The target was nicotinamide-nucleotide amidase from Bacteroidales, possibly a single domain of it.

Target sequence: MDIEIKAISKEINLLLWKNDETLSTAESCTGGMISSAITTFPGSSHFFKGGVISYTNEIKINVLGVRQETINKYTEVSEQTAREMVEGVRRLMDTTYGVAVTGFAGPGGGTAENPVGTIWIAVGDQYDVIVRKLEDNDGREKNMARAAAVALTMLKELLISRQKED

Starting nanobody (VHH), numbered sequentially along the chain: QVQLQESGGGLVEAGGSLRLSCLGSGLVSRIKTYGWFRQAPGKEREFVASIIWSAGLTNYADSVKGRFTISRDNAKNTVYLQMSSLKPEDTAVYYCAGRPSKEWDVWGQGTQVTVSS

Co-folded model of the target and the binder:
């Protein structure tokens, strides 16, 4: 595991513990890398309730509650799908925060509109869902690792934005 | 003890552009996220855009994506809303808001934007 990902995961652990808040994940192209990073440190069961690896559209729809209409109109690699994935997993797992990732890590699967490397990330709570699109293509493994690192960074920044001043 | 003051509203023709400004004063370090909201006559206040101050992470309502850009200037403690391709349905009072943590607790007085056809 990348040392950067470990450092971000440790910070997330501390913030969630401090506030007694909970987290769930909805992963597609990252295959569980975000969940794995979150659970690296002992005691993560205090805040991490679980995740769904929604690798197919069937699972996005049937387990996470992503609407068929959203996938028909925007595809599974879209901001709209990522938003519904994060909202769905938070509802399914009853968590304060959620992280969702959907995209084409490669080497195949891309389209003219969403080439390989196109990955949408959503991070949210009941107040906001923050999204980001990645477009770089450095091969499957690097694309997956970048998505996990960016997702964890976005989650950390959302957590920091929720901290009250002492 | 944070105060927000909007400026830059006015009358503009459809298709035109305006830039709104939101100046923060007082204990501004307490505000973690800034946002823009708008309220048309007879309508509920609706979210337009937000920015997490420290990271510059933005979020937009669907109705303004691709047309509006939220940004910040740390040195001036100012948040901007650059509005382009304005439509008559963008006519509203625009409010700047601050979120110290989870709730939008700090609000400006609002600035009127009127888009004529």
């Amino acid at each position: 595991m990348d040392i950067e990902i470990k450092a971000i995961s440790k910070e997330i652990n501390l913030l969630l513990w401090k506030n007694d808040e909970t987290l769930s994940t909805a992963e597609s192209c990252t295959g569980g890398m975000i969940s794995s990073a979150i659970t690296t440190f002992p005691g993560s069961s205090h805040f991490f309730k679980g995740g769904v690896i929604s690798y197919t559209n069937e699972i996005k729809i049937n387990v996470l509650g992503v609407r068929q209409e959203t996938i028909n109109k925007y595809t599974e690699v879209s901001e709209q799908t990522a938003r519904e994935m994060v909202e769905g997993v938070r509802r399914l797992m009853d968590t304060t925060y959620g992280v969702a990732v959907t995209g084409f890590a490669g080497p195949g699967g891309g389209t003219a509109e969403n080439p390989v490397g196109t990955i949408w990330i959503a991070v949210g709570d009941q107040y906001d869902v923050i999204v980001r699109k990645l477009e770089d293509n450095d091969g499957r493994e690097k694309n997956m690792a970048r998505a996990a690192a960016v997702a964890l960074t976005m989650l950390k920044e959302l957590l920091i934005s929720r901290q009250k001043e002492d | 003890q944070v105060q927000l003051q909007e400026s830059g509203g006015g009358l503009v023709e459809a298709g035109g552009s305006l830039r709104l400004s939101c100046l923060g004063s007082g204990l501004v370090s307490r505000i973690k996220t800034y946002g823009w909201f708008r309220q048309a006559p007879g309508k509920e206040r609706e979210f337009v855009a937000s920015i997490i101050w420290s990271a510059g992470l933005t979020n937009y309502a669907d109705s303004v994506k691709g047309r509006f850009t939220i940004s910040r200037d740390n040195a001036k403690n100012t948040v901007y809303l650059q509005m382009s391709s304005l439509k008559p349905e963008d006519t509203a009072v625009y409010y700047c808001a601050g979120r110290p943590s989870k709730e939008w607790d700090v609000w400006g007085q609002g600035t009127q934007v009127t888009v004529s056809s």

All structures and effects described here were computed, and none was confirmed by experiment.

## Trial 1

The L57H/N59Y/S101E change was predicted to hurt binding severely. In the starting nanobody, L57 of CDR2 rested against target I130, while N59 also touched I130 and hydrogen-bonded to target R83 and the backbone of V129. In CDR3, S101 hydrogen-bonded to the backbone of target R162. The larger tyrosine and glutamate may have been unable to reproduce these short polar links, but the variant could not be placed reliably on the target. The starting design was kept.

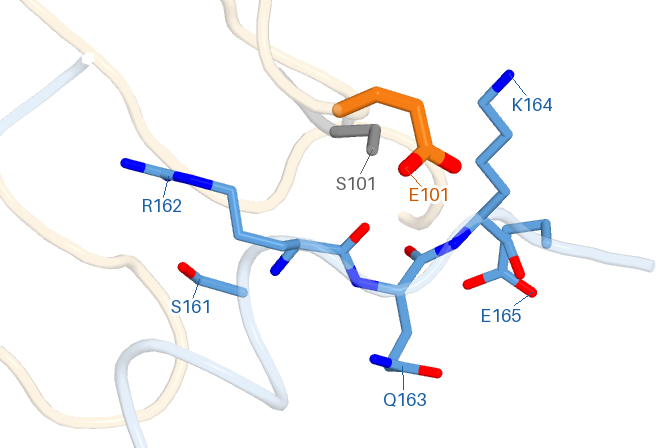
S101E laid onto the earlier design's pose near target S161 to E165, with the old side chain gray, the new one orange and target residues blue. Here and below, any dashes link polar atoms that lie close in one sampled model; the text goes by what most predictions agree on, which may be fewer bonds.

## Trial 2

For S29E/L57F/R99H, the computed verdict was a greatly impaired binder, with no trustworthy binding geometry. R99 in CDR3 had formed a salt bridge with target D128, despite lying near the like-charged target R162, and a shorter, mostly neutral histidine would be a poor replacement. S29E put an acid in CDR1 near target E165, and L57F enlarged the side chain against target I130. Any of these could have contributed.

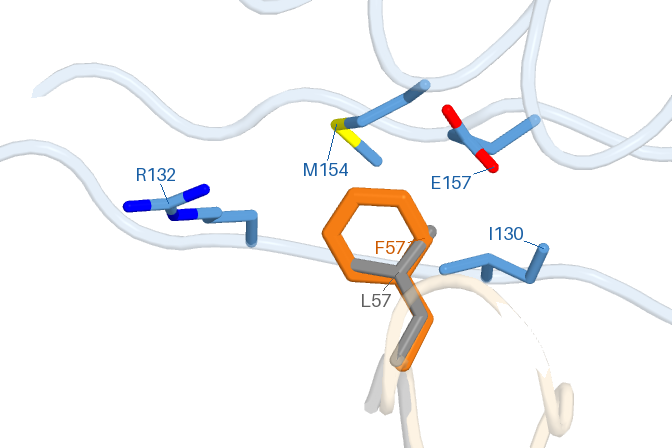
L57F with target I130, R132, M154 and E157.

## Trial 3

Introducing R30K/T33K/S54G gave much looser predicted binding and left the nanobody's placement uncertain. R30K preserved the CDR1 charge beside target E165. T33K, however, added a long cation where threonine had only grazed target S161 and R162, possibly causing crowding or repulsion. S54G removed the CDR2 hydroxyl that had hydrogen-bonded to target E157.

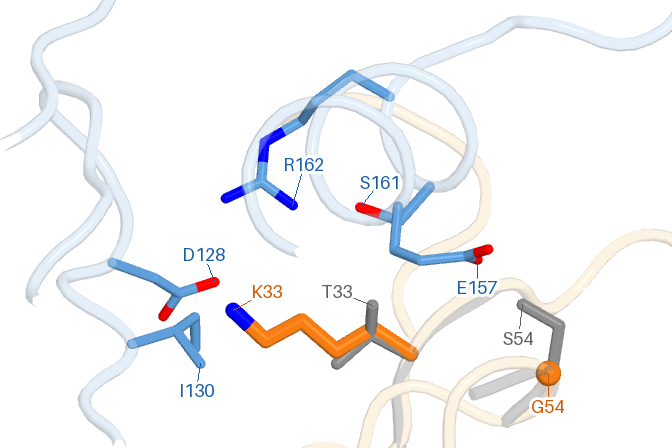
S54G and T33K laid onto the earlier design's pose, with target D128, I130, E157, S161 and R162.

## Trial 4

When introduced into the starting nanobody, L57Y/D105E improved predicted binding. Y57 kept leucine's contact with target I130, extended across M154 and E157, and hydrogen-bonded to E157. Meanwhile, binder S54 lost its own bond to E157, and binder I52 lost contact with target L158.

Position 105 in CDR3 had no persistent target contact as either acid. The broader, polar-tipped ring at 57 was therefore the likelier source of the gain, although it was not tested alone. Both substitutions were carried forward in the best design so far.

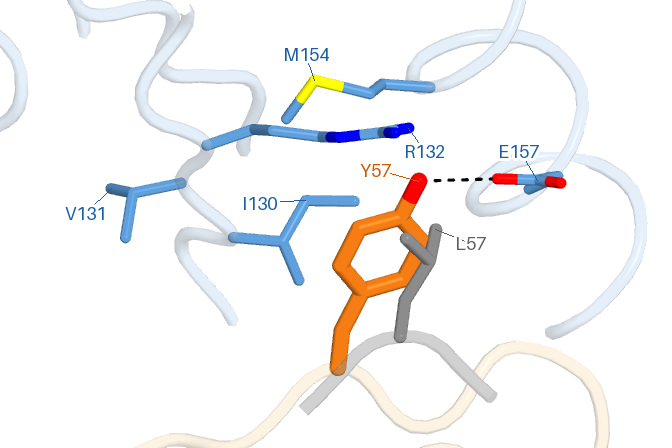
L57Y with target I130, V131, R132, M154 and E157.

## Trial 5

As far as predicted binding went, N59Y/R99Y was highly detrimental, and no dependable complex emerged. The pair removed the amide that linked binder N59 to target R83 and the V129 backbone, along with the charge that paired binder R99 with target D128. Tyrosine can hydrogen-bond, but its reach differs from asparagine's and it cannot supply arginine's salt bridge. The design from trial 4 remained the best so far.

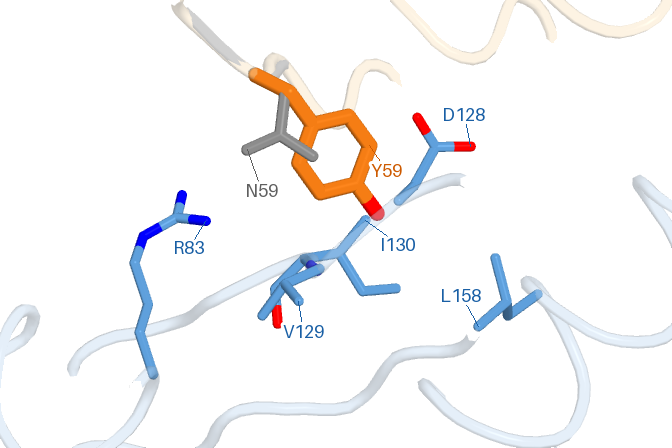
N59Y laid onto the earlier design's pose, with target R83, D128, V129, I130 and L158.

## Trial 6

The S29T/K32N/S101N change greatly weakened modelled binding and left the binding mode unresolved. K32 in CDR1 had lain against target S161 and E165 and hydrogen-bonded to the Q163 backbone. Asparagine lacked both its reach and its positive charge. Binder S101 had bonded to the target R162 backbone and touched K164, where a bulkier amide may have fitted poorly. Binder S29 had only brushed target E165, so S29T had little direct contact to disturb.

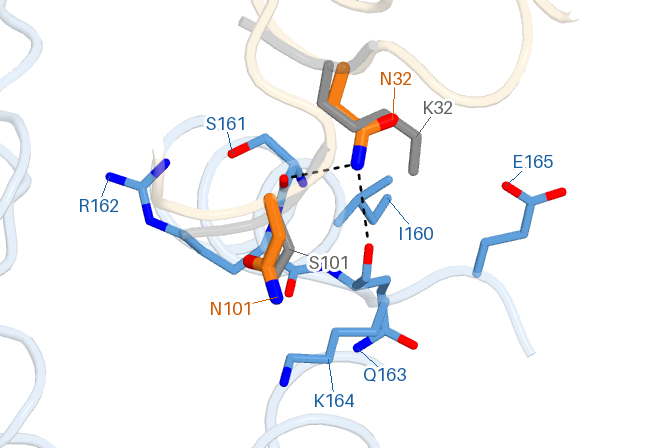
K32N and S101N beside target I160 to E165.

## Trial 7

For R30F/N59D, the predicted verdict was a much poorer binder that lacked a credible placement. Binder R30 made only slight contact with target E165, though phenylalanine removed a potentially useful charge. Aspartate at 59 might have seemed a good partner for target R83, but it gave up asparagine's hydrogen-bond donor. That could have cost the link to the target V129 backbone, although the pair of substitutions left the cause open.

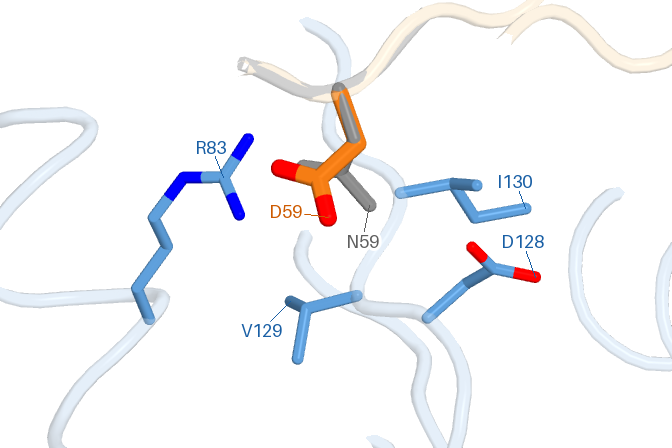
N59D laid onto the earlier design's pose, with target R83, D128, V129 and I130.

## Trial 8

With I52N/Y57F/N59V introduced, the expected result was far looser binding. All three substitutions lay in CDR2. I52N made a hydrophobic side chain beside target S161 polar, Y57F removed the hydroxyl available to target E157, and N59V removed the amide serving target R83 and V129. The combined loss of packing and hydrogen bonding may explain why no convincing complex was obtained.

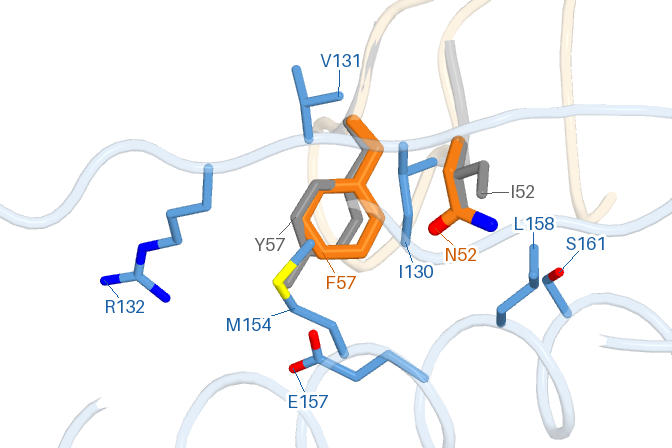
Y57F and I52N laid onto the earlier design's pose, with target I130 to R132, M154, E157, L158 and S161.

## Trial 9

When introduced into the best design so far, R30G/S50A/A55M sharply impaired predicted binding, leaving the orientation in doubt. Binder R30 and S50 had been only marginally in contact with target E165 and D128, respectively. A55 in CDR2 had sat against target E157, where methionine may have been too large. Glycine could also have loosened CDR1, and alanine removed a hydroxyl near the target's aspartate.

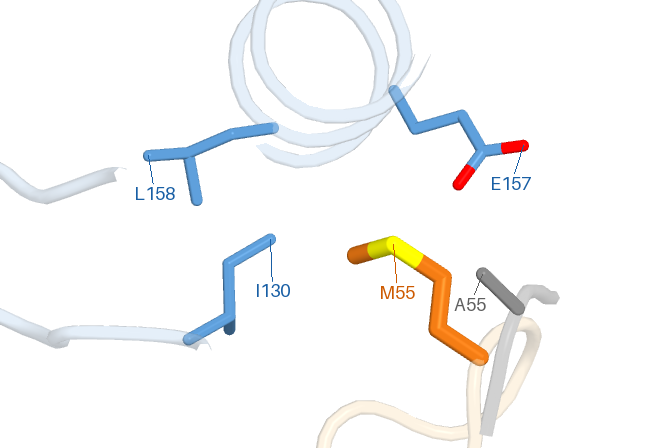
A55M with target I130, E157 and L158.

## Trial 10

For binding the target, R30K/A55L/E105T was predicted to be strongly detrimental, and again the complex was poorly defined. R30K kept the charge near target E165, and binder E105 had no lasting contact to lose. Leucine, like methionine before it, put a large hydrophobic group where binder A55 met target E157. This suggested limited room at 55, without isolating that position.

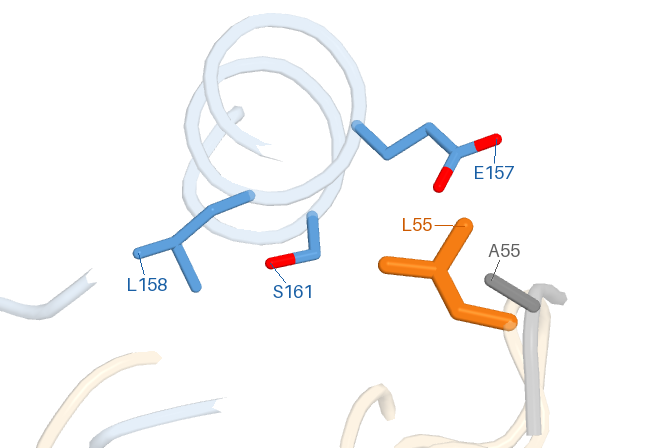
A55L with target E157, L158 and S161.

## Trial 11

The R30S/Y57L/E105D change hurt predicted binding. It reversed both substitutions from trial 4 and added a serine at 30, whose backbone hydrogen-bonded to target E165. Binder L57 touched only target I130, giving up M154 and E157, and D105 remained disengaged. Binder I52 regained target L158 and binder S54 regained its bond to E157, but these apparently did not compensate. The result supported the value of tyrosine over leucine at 57, and the design from trial 4 was retained.

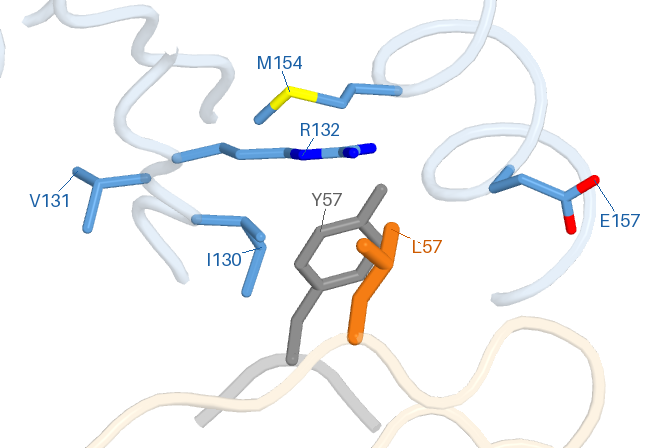
Y57L with target I130, V131, R132, M154 and E157.

## Trial 12

For S29G/Y57F, the modelled verdict was an impaired binder. Binder G29 skimmed target E165 much as serine had. F57 still covered target I130, M154 and E157 and also reached R132, but it could not hydrogen-bond to E157, which bonded to binder S54 again. Ring packing alone thus seemed less useful than packing with a polar group, although added flexibility from glycine could also have mattered.

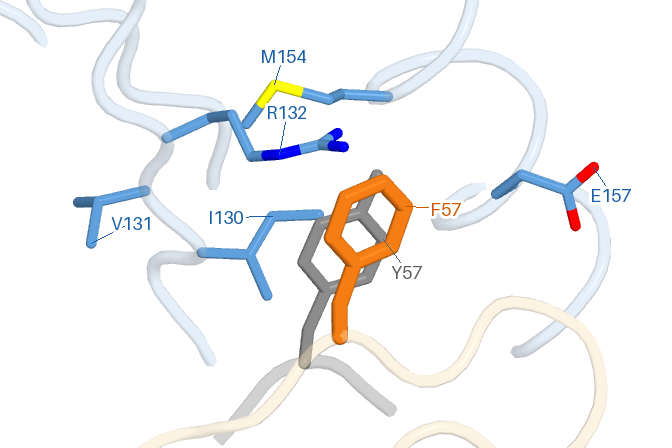
Y57F with target I130, V131, R132, M154 and E157.

## Trial 13

Introducing R30Y/K102Q led to much looser computed binding, with no reliable arrangement of the two proteins. K102 in CDR3 had formed a salt bridge with target E21 and lain along Y127 and R162. Glutamine kept some of that length but none of the charge. This was a more evident loss than binder R30's faint contact with target E165, although every variant altered at 30 had also fared worse.

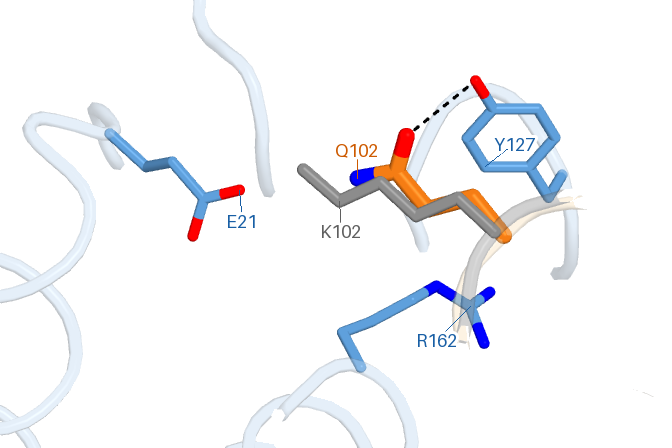
K102Q with target E21, Y127 and R162.

## Trial 14

When introduced together, T33S/S50W/Y57H improved predicted binding. Serine at 50 had scarcely reached target D128, whereas W50 hydrogen-bonded to it and lay against both D128 and I130. Binder H57 no longer touched target M154 but kept the I130 contact and the E157 hydrogen bond, again pairing a ring with a polar group. Its presence here showed that histidine at 57, also part of trial 1, could be accommodated.

Binder S33 lightly touched target S161, where threonine had grazed R162. Elsewhere, the backbone of binder S101 gained a bond to target R162, and binder N59 lost its bond to the V129 backbone. Tryptophan offered the most visible gain, but no substitution was isolated. All three entered the best design so far.

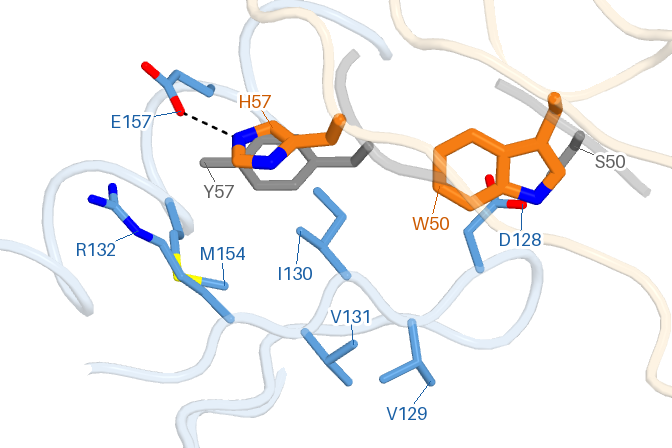
Y57H and S50W with target D128 to R132, M154 and E157.

## Trial 15

As far as predicted binding went, W50S/S101G/W104F was highly beneficial. The nanobody shifted on the target, and the restored S50 now hydrogen-bonded to target D128 and the Y127 backbone. G101 gave up serine's bonds to target R162 and made only light contacts nearby. F104 in CDR3 settled against target Y127, whereas W104 had made no consistent contact.

Binder framework residues F37 and F47 also met target Y127, and binder S33 gained a bond to D128. Binder I52 lost target S161, while binder A55 lost its contact with target E157 and H57 its hydrogen bond to it. Three smaller side chains may have allowed the nanobody to reseat around Y127, which would explain why serine now served well at 50. The gain belonged to the combination, and all three substitutions were kept.

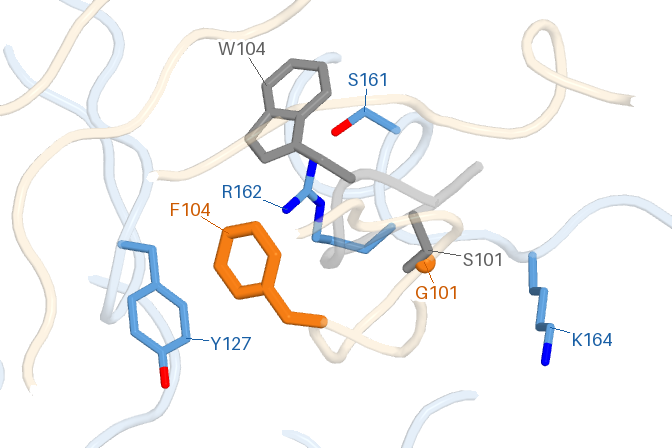
S101G and W104F with target Y127, S161, R162 and K164.

## The final design and the target's preferences

The design from trial 15 was the best overall, with a confidently modelled interface and far better predicted binding than the start. It carried T33S/L57H/S101G/W104F/D105E.

Final sequence: QVQLQESGGGLVEAGGSLRLSCLGSGLVSRIKSYGWFRQAPGKEREFVASIIWSAGHTNYADSVKGRFTISRDNAKNTVYLQMSSLKPEDTAVYYCAGRPGKEFEVWGQGTQVTVSS

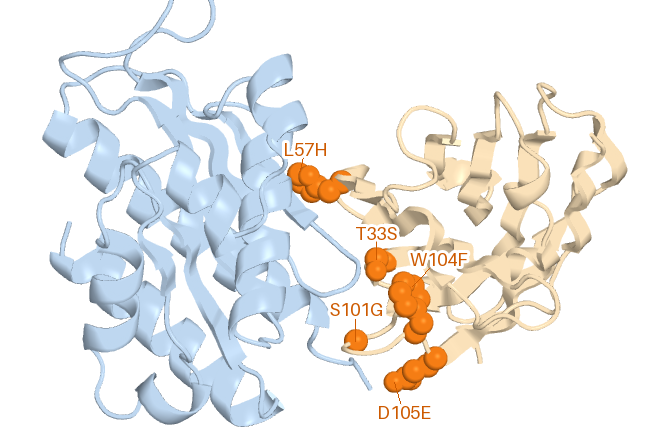
The whole final complex, with the target pale blue, the binder pale orange and side chains that differ from the start as orange spheres.

The predictions favored an interface centered on the target's Y127–D128 loop and the adjoining strand. Target Y127 was best served by aromatic side chains at binder positions 37, 47 and 104. Target D128 took hydrogen bonds from small hydroxyl residues at 33 and 50 and a salt bridge from R99, which also paired with target D125. Target I130 suited hydrophobic I52 and a polar ring at 57, though that ring's bond to E157 was absent from the final complex. Binder N59 held target R83 and the Y127 backbone, and every variant replacing its amide fared much worse.

Around this center, the models favored complementary charges: binder K32 with target E165, K102 with E21, D62 with R67, and E105 with K164, a pairing seen only in the final design. They disfavored variants that removed the positive charge at 32, 99 or 102, enlarged 33, 55 or 101, replaced R30, or put a wholly nonpolar side chain back at 57. Because substitutions always came in groups, these preferences were inferences, and position 50 showed that the favored size could depend on how the whole nanobody sat against the target.